Mutating an antibody Fv against UPF0235 protein DRN74_01475

The target is UPF0235 protein DRN74_01475 from a Micrarchaeota archaeon, or possibly one domain of it: MIKEIREGCLLDVEIKPHSEAFSIEGLDPWQNRVKIRVKASPLKGKANRELLSNLKQIIGADVEIVKGEHSTKKTLLIRAKKGEIKKRLNL

The starting Fv has a heavy chain (HC) and a light chain (LC), each numbered sequentially: VH: EVQLVESGGGLVQPGGSLRLSCAASGFTLDEYLIHWVRQAPGKGLEWVASILLEYDIESYADSVKGRFTISADTSKNTAYLQMNSLRAEDTAVYYCARDNDGAEDFGVAILYWGQGTLVTVSS VL: DIQMTQSPSSLSASVGDRVTITCRASQSIRNYLAWYQQKPGKAPKLLIYSASNLQSGVPSRFSGSRSGTDFTLTISSLQPEDFATYYCQQDLLLRRTFGQGTKVEIK

Predicted complex (target, then binder):
Amino acid sequence: MIKEIREGCLLDVEIKPHSEAFSIEGLDPWQNRVKIRVKASPLKGKANRELLSNLKQIIGADVEIVKGEHSTKKTLLIRAKKGEIKKRLNL
Amino acid sequence: EVQLVESGGGLVQPGGSLRLSCAASGFTLDEYLIHWVRQAPGKGLEWVASILLEYDIESYADSVKGRFTISADTSKNTAYLQMNSLRAEDTAVYYCARDNDGAEDFGVAILYWGQGTLVTVSS
Amino acid sequence: DIQMTQSPSSLSASVGDRVTITCRASQSIRNYLAWYQQKPGKAPKLLIYSASNLQSGVPSRFSGSRSGTDFTLTISSLQPEDFATYYCQQDLLLRRTFGQGTKVEIK
Repeated sequence: MIKEIREGCLLDVEIKPHSEAFSIEGLDPWQNRVKIRVKASPLKGKANRELLSNLKQIIGADVEIVKGEHSTKKTLLIRAKKGEIKKRLNL
Repeated sequence: EVQLVESGGGLVQPGGSLRLSCAASGFTLDEYLIHWVRQAPGKGLEWVASILLEYDIESYADSVKGRFTISADTSKNTAYLQMNSLRAEDTAVYYCARDNDGAEDFGVAILYWGQGTLVTVSS
Repeated sequence: DIQMTQSPSSLSASVGDRVTITCRASQSIRNYLAWYQQKPGKAPKLLIYSASNLQSGVPSRFSGSRSGTDFTLTISSLQPEDFATYYCQQDLLLRRTFGQGTKVEIK
């Protein structure tokens, strides 16, 4: 779910677009992914931009989609330590 | 001692294919981000592709996306660059490279380079 | 993509000169920038990583600095072995990008 690498941490997420509010819903233990709701549609990369902007603000670190750019199941690279990510995302 | 040795370069016609190899020694290839970087004759450096095999992460420059595929074989500790639909502008020395172990702020940079292998795409 | 604009494209200098090369990123990359030296027929050599950290074995006359999105490589007193081409590279993203290079030539 959160894996430390030399470049930071990898976080597996699942995105639900078209939601009423942005929210981090916690770990789905069956999929081993953090579930995140975004308000935007997936069209023209809007959901991805909302995801990245909100996570950067919440965590205080740069975030890049490194897998699953066009999928609801994504892997993110976060330029922060595992403990800080867990703390900021309340995991 | 960390070493990277490229092979497989040569002369190829436009539209053709070529596979480059990068034999790694002194480290376990699947644990590190491995890069291909190219340099056309008399030109600057251009990042081409990277792989972090342990996590199935691949990344490509826009100029090669859809035509090139980076891969690796852990049993041979070797990375590959499959180059398809080659164009004259793909003519370059191709370097295989590995990052340093990084800094506390996750700053990594390419430290280890092979000597390069020349690919010439010409009719 | 993050563009790296390097200047000058080339310069002529004498041994002992102070040389400054700049690199501008098209967006914030914080300190995720490296500098490389390359001599003809050779692979690049890492000089500076994380904007200002000197790689082991690199002479102390080389230094790097950052001001916002502007990055500077400085050679305090140019030596004969420093005539080469220098590149910056951003490593914020896995999709790395290099500057176009700066050739440092003997005057």

All structures and effects on binding described here are computed predictions, not measurements.

In round 1, HC p.Asp101Ser is predicted to weaken binding severely. Asp101, in CDR-H3, only grazes target Arg6, yet the variant cannot be placed on the target with confidence. So light a contact hardly explains the loss, although the carboxylate may attract the arginine from a distance. The starting design remains the current lead.

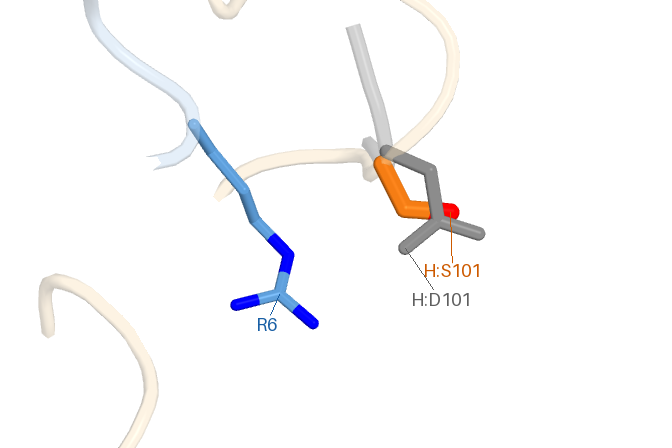
HC p.Asp101Ser beside target Arg6, with the old side chain gray, the new one orange and the target blue. The close-ups each come from a single predicted structure, whose polar contacts are dashed; a bond that most other predictions lack is treated as absent in the text.

Round 2 tests LC p.Arg30Tyr, which is expected to reduce affinity sharply. Arg30, in CDR-L1, forms a salt bridge with target Asp62 that a neutral tyrosine cannot reproduce. This may be why no reliable complex emerges, and the mutation is dropped.

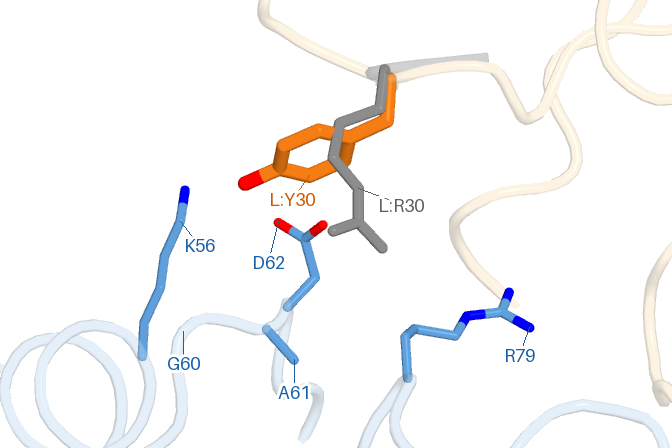
LC p.Arg30Tyr, laid onto the earlier pose, near target Lys56, Asp62 and Arg79.

HC p.Glu54Lys, in round 3, is predicted to strengthen binding. Neither side chain at this CDR-H2 position holds a steady contact, but nearby HC Leu52 now rests against target Ile5. The benefit is presumably indirect, arising from a shift in the loop or its altered charge. This variant becomes the current lead.

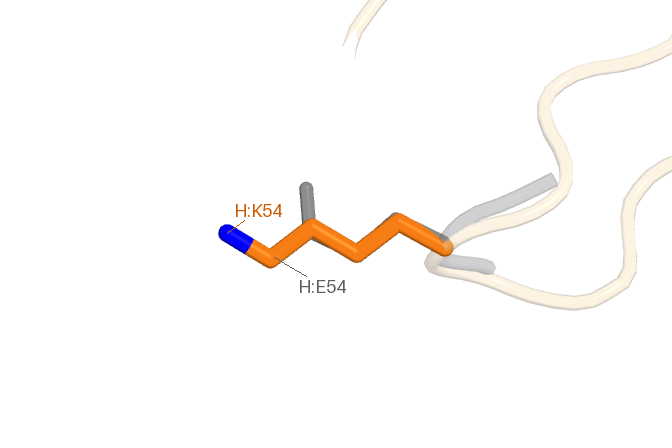
HC p.Glu54Lys, with no target residue close enough to draw.

Round 4 combines HC p.Tyr32Phe with LC p.Arg30Leu, p.Leu92Asp and p.Leu93Ser, and is expected to reduce affinity greatly. In the current lead, HC Tyr32 in CDR-H1 hydrogen-bonds to target Arg6, while LC Leu92 and Leu93 in CDR-L3 lie against target Asp62 and Glu64, respectively. The variant has no dependable pose and is discarded. Removing the tyrosine hydroxyl, losing the LC Arg30 salt bridge and putting an acid beside target Asp62 could all contribute.

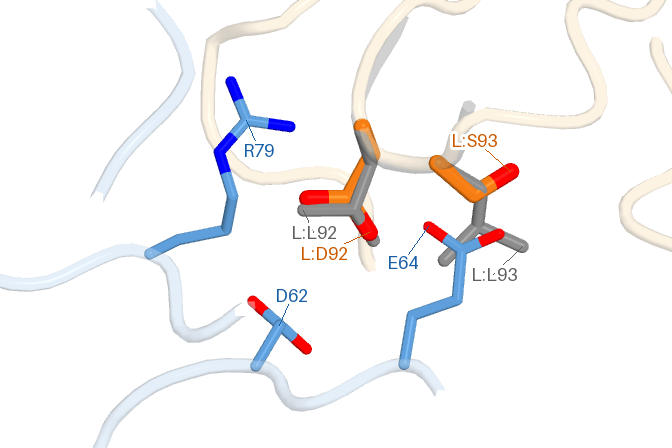
LC p.Leu92Asp and p.Leu93Ser, laid onto the earlier pose, with target Asp62, Glu64 and Arg79.

In round 5, HC p.Leu53Glu leaves predicted binding essentially unchanged. This CDR-H2 position has no lasting target contact with either residue, which probably explains its tolerance of a new charge. Leucine stays.

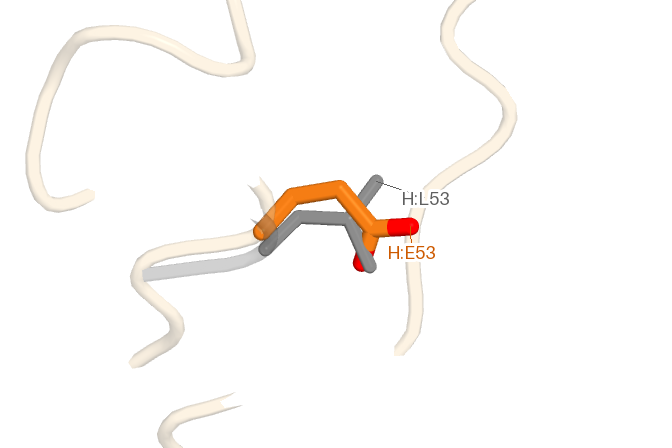
HC p.Leu53Glu, with no target residue in range.

Round 6 brings together HC p.Glu58Asp and LC p.Tyr32Lys, p.Leu92Lys and p.Arg96Asn, a set predicted to weaken binding. LC Tyr32 lies against target Arg79, which its lysine replacement only brushes. LC Lys92 meets target Glu64, giving up the leucine's contact with Asp62 and backbone hydrogen bond to Arg79. The other two mutations lose faint contacts with target Val66 and Glu7. A new salt bridge from LC Asp91 to target Arg79 apparently fails to compensate, and the set is not kept.

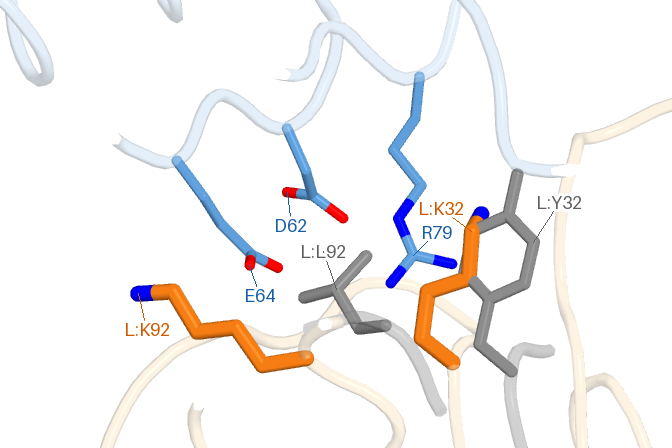
LC p.Leu92Lys and p.Tyr32Lys with target Asp62, Glu64 and Arg79.

HC p.Leu52Glu, the mutation of round 7, is expected to reduce affinity markedly. A hydrophobic contact with target Ile5 gives way to a carboxylate close to target Glu7, suggesting repulsion. HC Glu31 and Tyr32 also lose their hydrogen bonds to target Arg6, although backbone bonds form elsewhere. Leucine is retained.

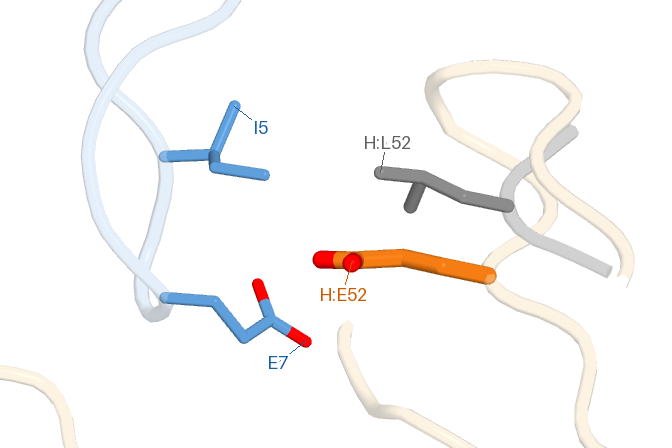
HC p.Leu52Glu with target Ile5 and Glu7.

Round 8 makes HC p.Ile57Val, which is predicted to weaken binding. The CDR-H2 isoleucine spans Leu10 and Val66 on the target's strands, whereas valine, one carbon smaller, reaches only Val66. Poorer coverage of this hydrophobic patch is the likely cost, and isoleucine stays.

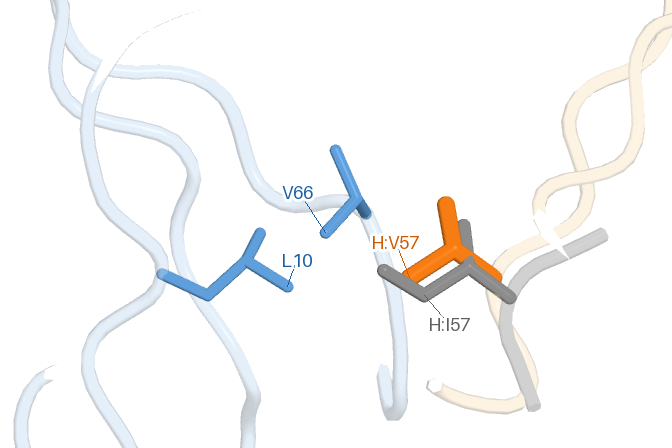
HC p.Ile57Val with target Leu10 and Val66.

In round 9, LC p.Leu93Arg is expected to enhance affinity greatly. Both side chains lie against target Glu64, and neighbouring LC Leu94 loses its contact with target Leu77. No salt bridge is seen, but arginine plausibly preserves the packing while bringing positive charge to the acidic target surface around Asp62 and Glu64. The mutation joins HC Lys54 in the current lead.

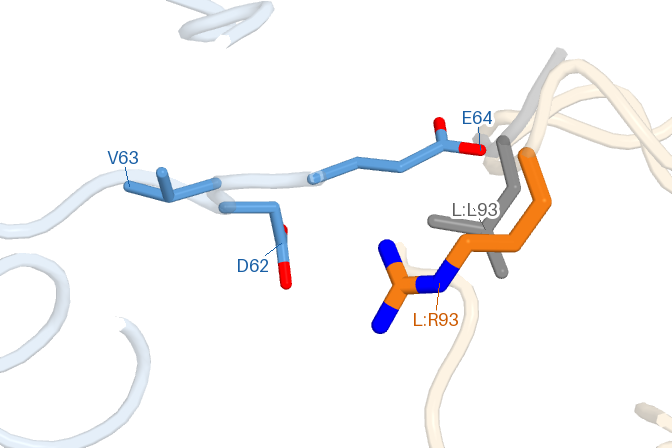
LC p.Leu93Arg with target Asp62, Val63 and Glu64.

With HC p.Asp105Asn, in round 10, expected affinity stays about the same. Neither residue at this CDR-H3 position engages the target steadily. A salt bridge from HC Asp101 to target Arg6, present by now in the current lead, disappears without evident cost. The mutation is not adopted.

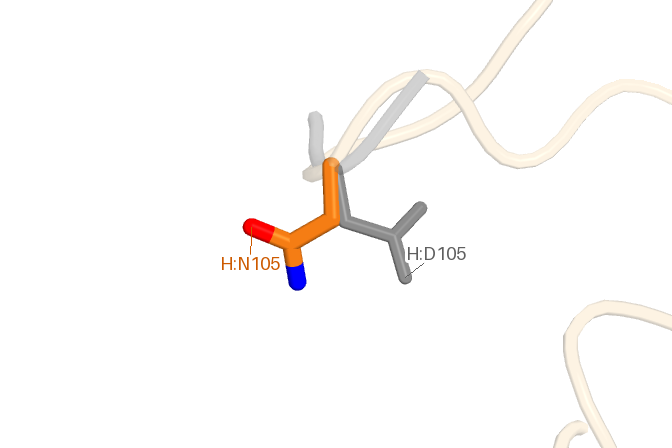
HC p.Asp105Asn, with no target residue near enough to show.

Round 11 introduces HC p.Asp30Gly, p.Asp99Ala, p.Asp101Glu and p.Gly107Ser, which together are predicted to strengthen binding. Alanine at 99 removes a negative charge from beside target Glu7, and glutamate at 101 maintains the salt bridge to target Arg6. Positions 30 and 107 have no stable contact before or after. Elsewhere, HC Ile57 gains target Lys67, HC Leu33 eases away from target Glu7, and LC Arg96 nears the like-charged target Arg79. Relief of repulsion at Glu7 is a reasonable explanation, but no mutation is tested alone. All four pass into the current lead.

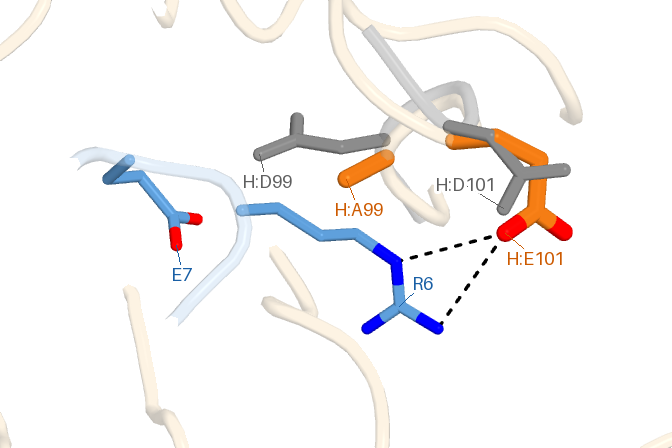
HC p.Asp101Glu and p.Asp99Ala with target Arg6 and Glu7.

In round 12, HC p.Tyr55Asn and p.Ile57Val with LC p.Arg30Glu and p.Asp91Glu are expected to reduce affinity steeply. HC Tyr55 covers target Lys3, Ile5 and Leu10, of which asparagine keeps only Leu10, and HC Val57 falls short of target Lys67. LC Glu30 loses the arginine's now marginal contacts. LC Glu91 retains the backbone bond to target Arg79, but LC Tyr32 no longer rests on that residue. Thinner packing in both chains probably contributes, and the current lead stands.

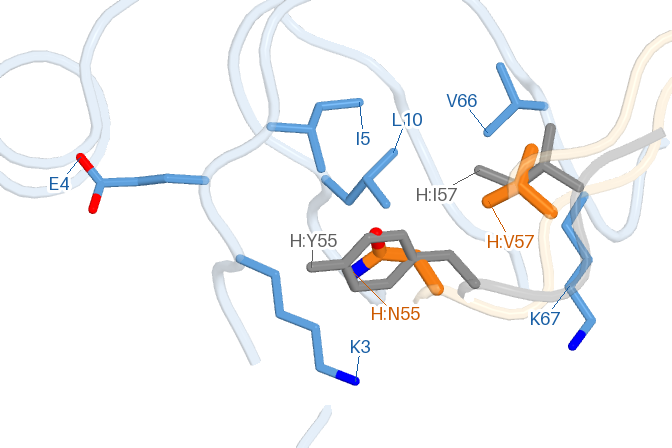
HC p.Tyr55Asn and p.Ile57Val with target Lys3, Ile5, Leu10, Val66 and Lys67.

LC p.Arg95Leu, in round 13, has no appreciable effect on predicted binding. Either side chain merely skims target Glu64, so charge seems to matter less here than at LC position 93. Arginine remains.

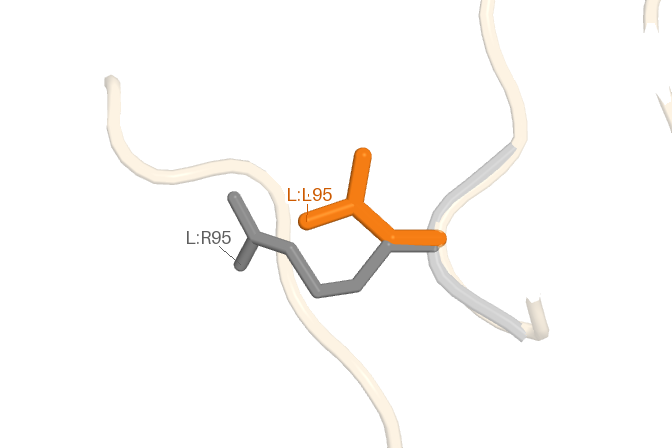
LC p.Arg95Leu, with no target residue drawn.

Round 14 joins HC p.Tyr32Asp, p.Leu33Arg and p.Tyr55Arg to LC p.Tyr32Asp, and is predicted to weaken binding drastically. Charged residues replace a leucine at the edge of target Glu7 and the tyrosines that lie on target Arg6, the Leu10 patch and Arg79. Lost aromatic packing is a likely cause, though the variant's pose is too uncertain to reveal new contacts. None of the mutations is kept.

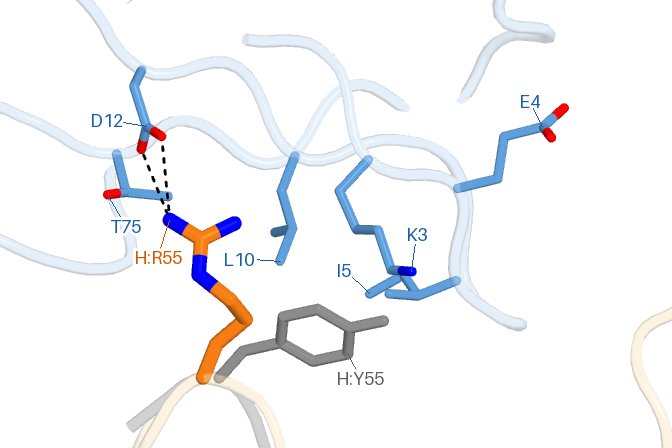
HC p.Tyr55Arg with target Lys3, Ile5, Leu10 and Asp12.

Round 15 applies HC p.Asp56Leu and p.Val108Ile with LC p.Arg30Gly and p.Tyr32Asp, a combination expected to reduce affinity severely. HC Asp56 and LC Arg30 touch the target only lightly, whereas HC Val108 sits against target Arg6 and Glu7, and LC Tyr32 against target Arg79. The latter two positions are thus the likelier sources of harm, but no trustworthy complex is available to check this. The set is rejected.

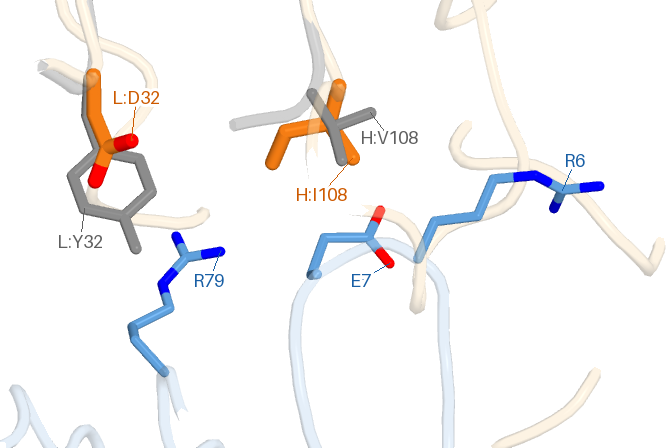
HC p.Val108Ile and LC p.Tyr32Asp, laid onto the earlier pose, with target Arg6, Glu7 and Arg79.

In round 16, HC p.Tyr32Gln, p.Tyr55His and p.Asn100Leu with LC p.Arg30Val are predicted to weaken binding. HC Gln32 and Leu100 gain hydrogen bonds to target Arg6, the latter through backbone, but HC Glu31 loses its own and HC Arg98 brings a like charge close. HC His55 keeps target Lys3 and Leu10 and adds a backbone bond to Lys67, yet misses Ile5. LC Val30 has no steady contact. The added bonds seem not to offset the losses, and the current lead is unchanged.

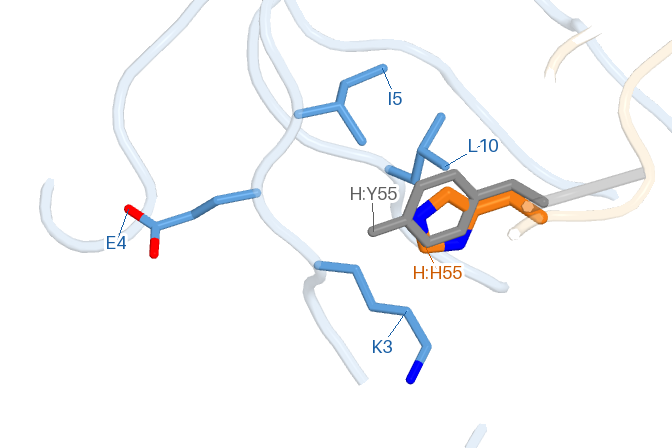
HC p.Tyr55His with target Lys3, Glu4, Ile5 and Leu10.

HC p.Tyr55Trp and p.Val108Ala with LC p.Tyr32His and p.Arg95Asn, in round 17, are expected to reduce affinity greatly. HC Trp55 and LC Asn95 preserve their predecessors' contacts, but the smaller HC Ala108 lets go of target Arg6 and Glu7, and LC His32 of target Arg79. Backbone bonds to that arginine from HC Phe106 and LC Asp91 also vanish. This points to the alanine and histidine without isolating either, and the variant is set aside.

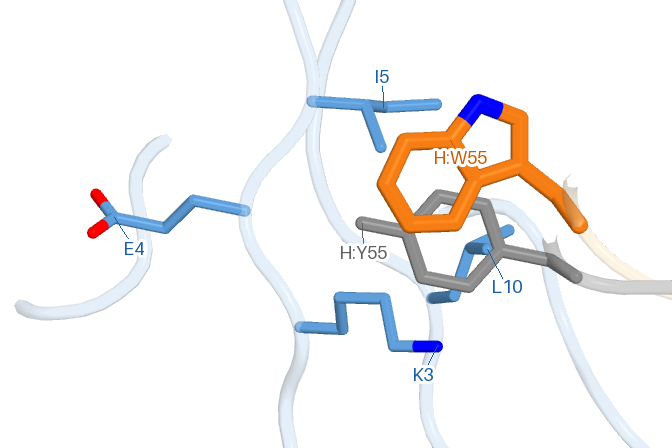
HC p.Tyr55Trp with target Lys3, Glu4, Ile5 and Leu10.

The best design overall is that of round 11, carrying HC p.Asp30Gly, p.Glu54Lys, p.Asp99Ala, p.Asp101Glu and p.Gly107Ser with LC p.Leu93Arg. Its interface is confidently modelled, and it is predicted to bind far more strongly than the starting Fv.

Its sequence is: VH: EVQLVESGGGLVQPGGSLRLSCAASGFTLGEYLIHWVRQAPGKGLEWVASILLKYDIESYADSVKGRFTISADTSKNTAYLQMNSLRAEDTAVYYCARANEGAEDFSVAILYWGQGTLVTVSS VL: DIQMTQSPSSLSASVGDRVTITCRASQSIRNYLAWYQQKPGKAPKLLIYSASNLQSGVPSRFSGSRSGTDFTLTISSLQPEDFATYYCQQDLRLRRTFGQGTKVEIK

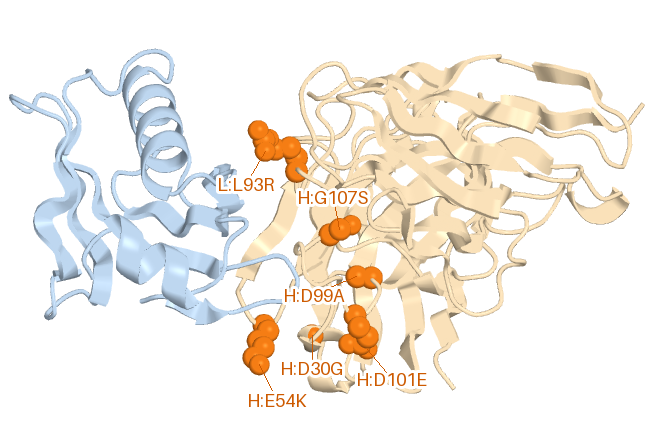
The final complex, with the target pale blue, the binder pale orange and side chains that differ from the start as orange spheres.

The predictions favor a binder that serves three regions of this target. The patch formed by target Ile5, Leu10 and Val66 suits a large aromatic at HC 55 and isoleucine at HC 57. Target Arg6 and Glu7 suit tyrosine at HC 32, valine at HC 108 and an acid at HC 101, with uncharged residues at HC 52 and probably HC 99. Around target Asp62, Glu64 and Arg79, the models favor aromatic packing by HC Phe106 and LC Tyr32, backbone hydrogen bonds from LC 91, 92 and 94, and above all arginine at LC 93. Lysine at HC 54 appears to help indirectly. The predictions argue against acids beside target Glu7, against shrinking or charging the residues that cover the hydrophobic patch and the two target arginines, and against replacing LC Arg30 while it pairs with target Asp62.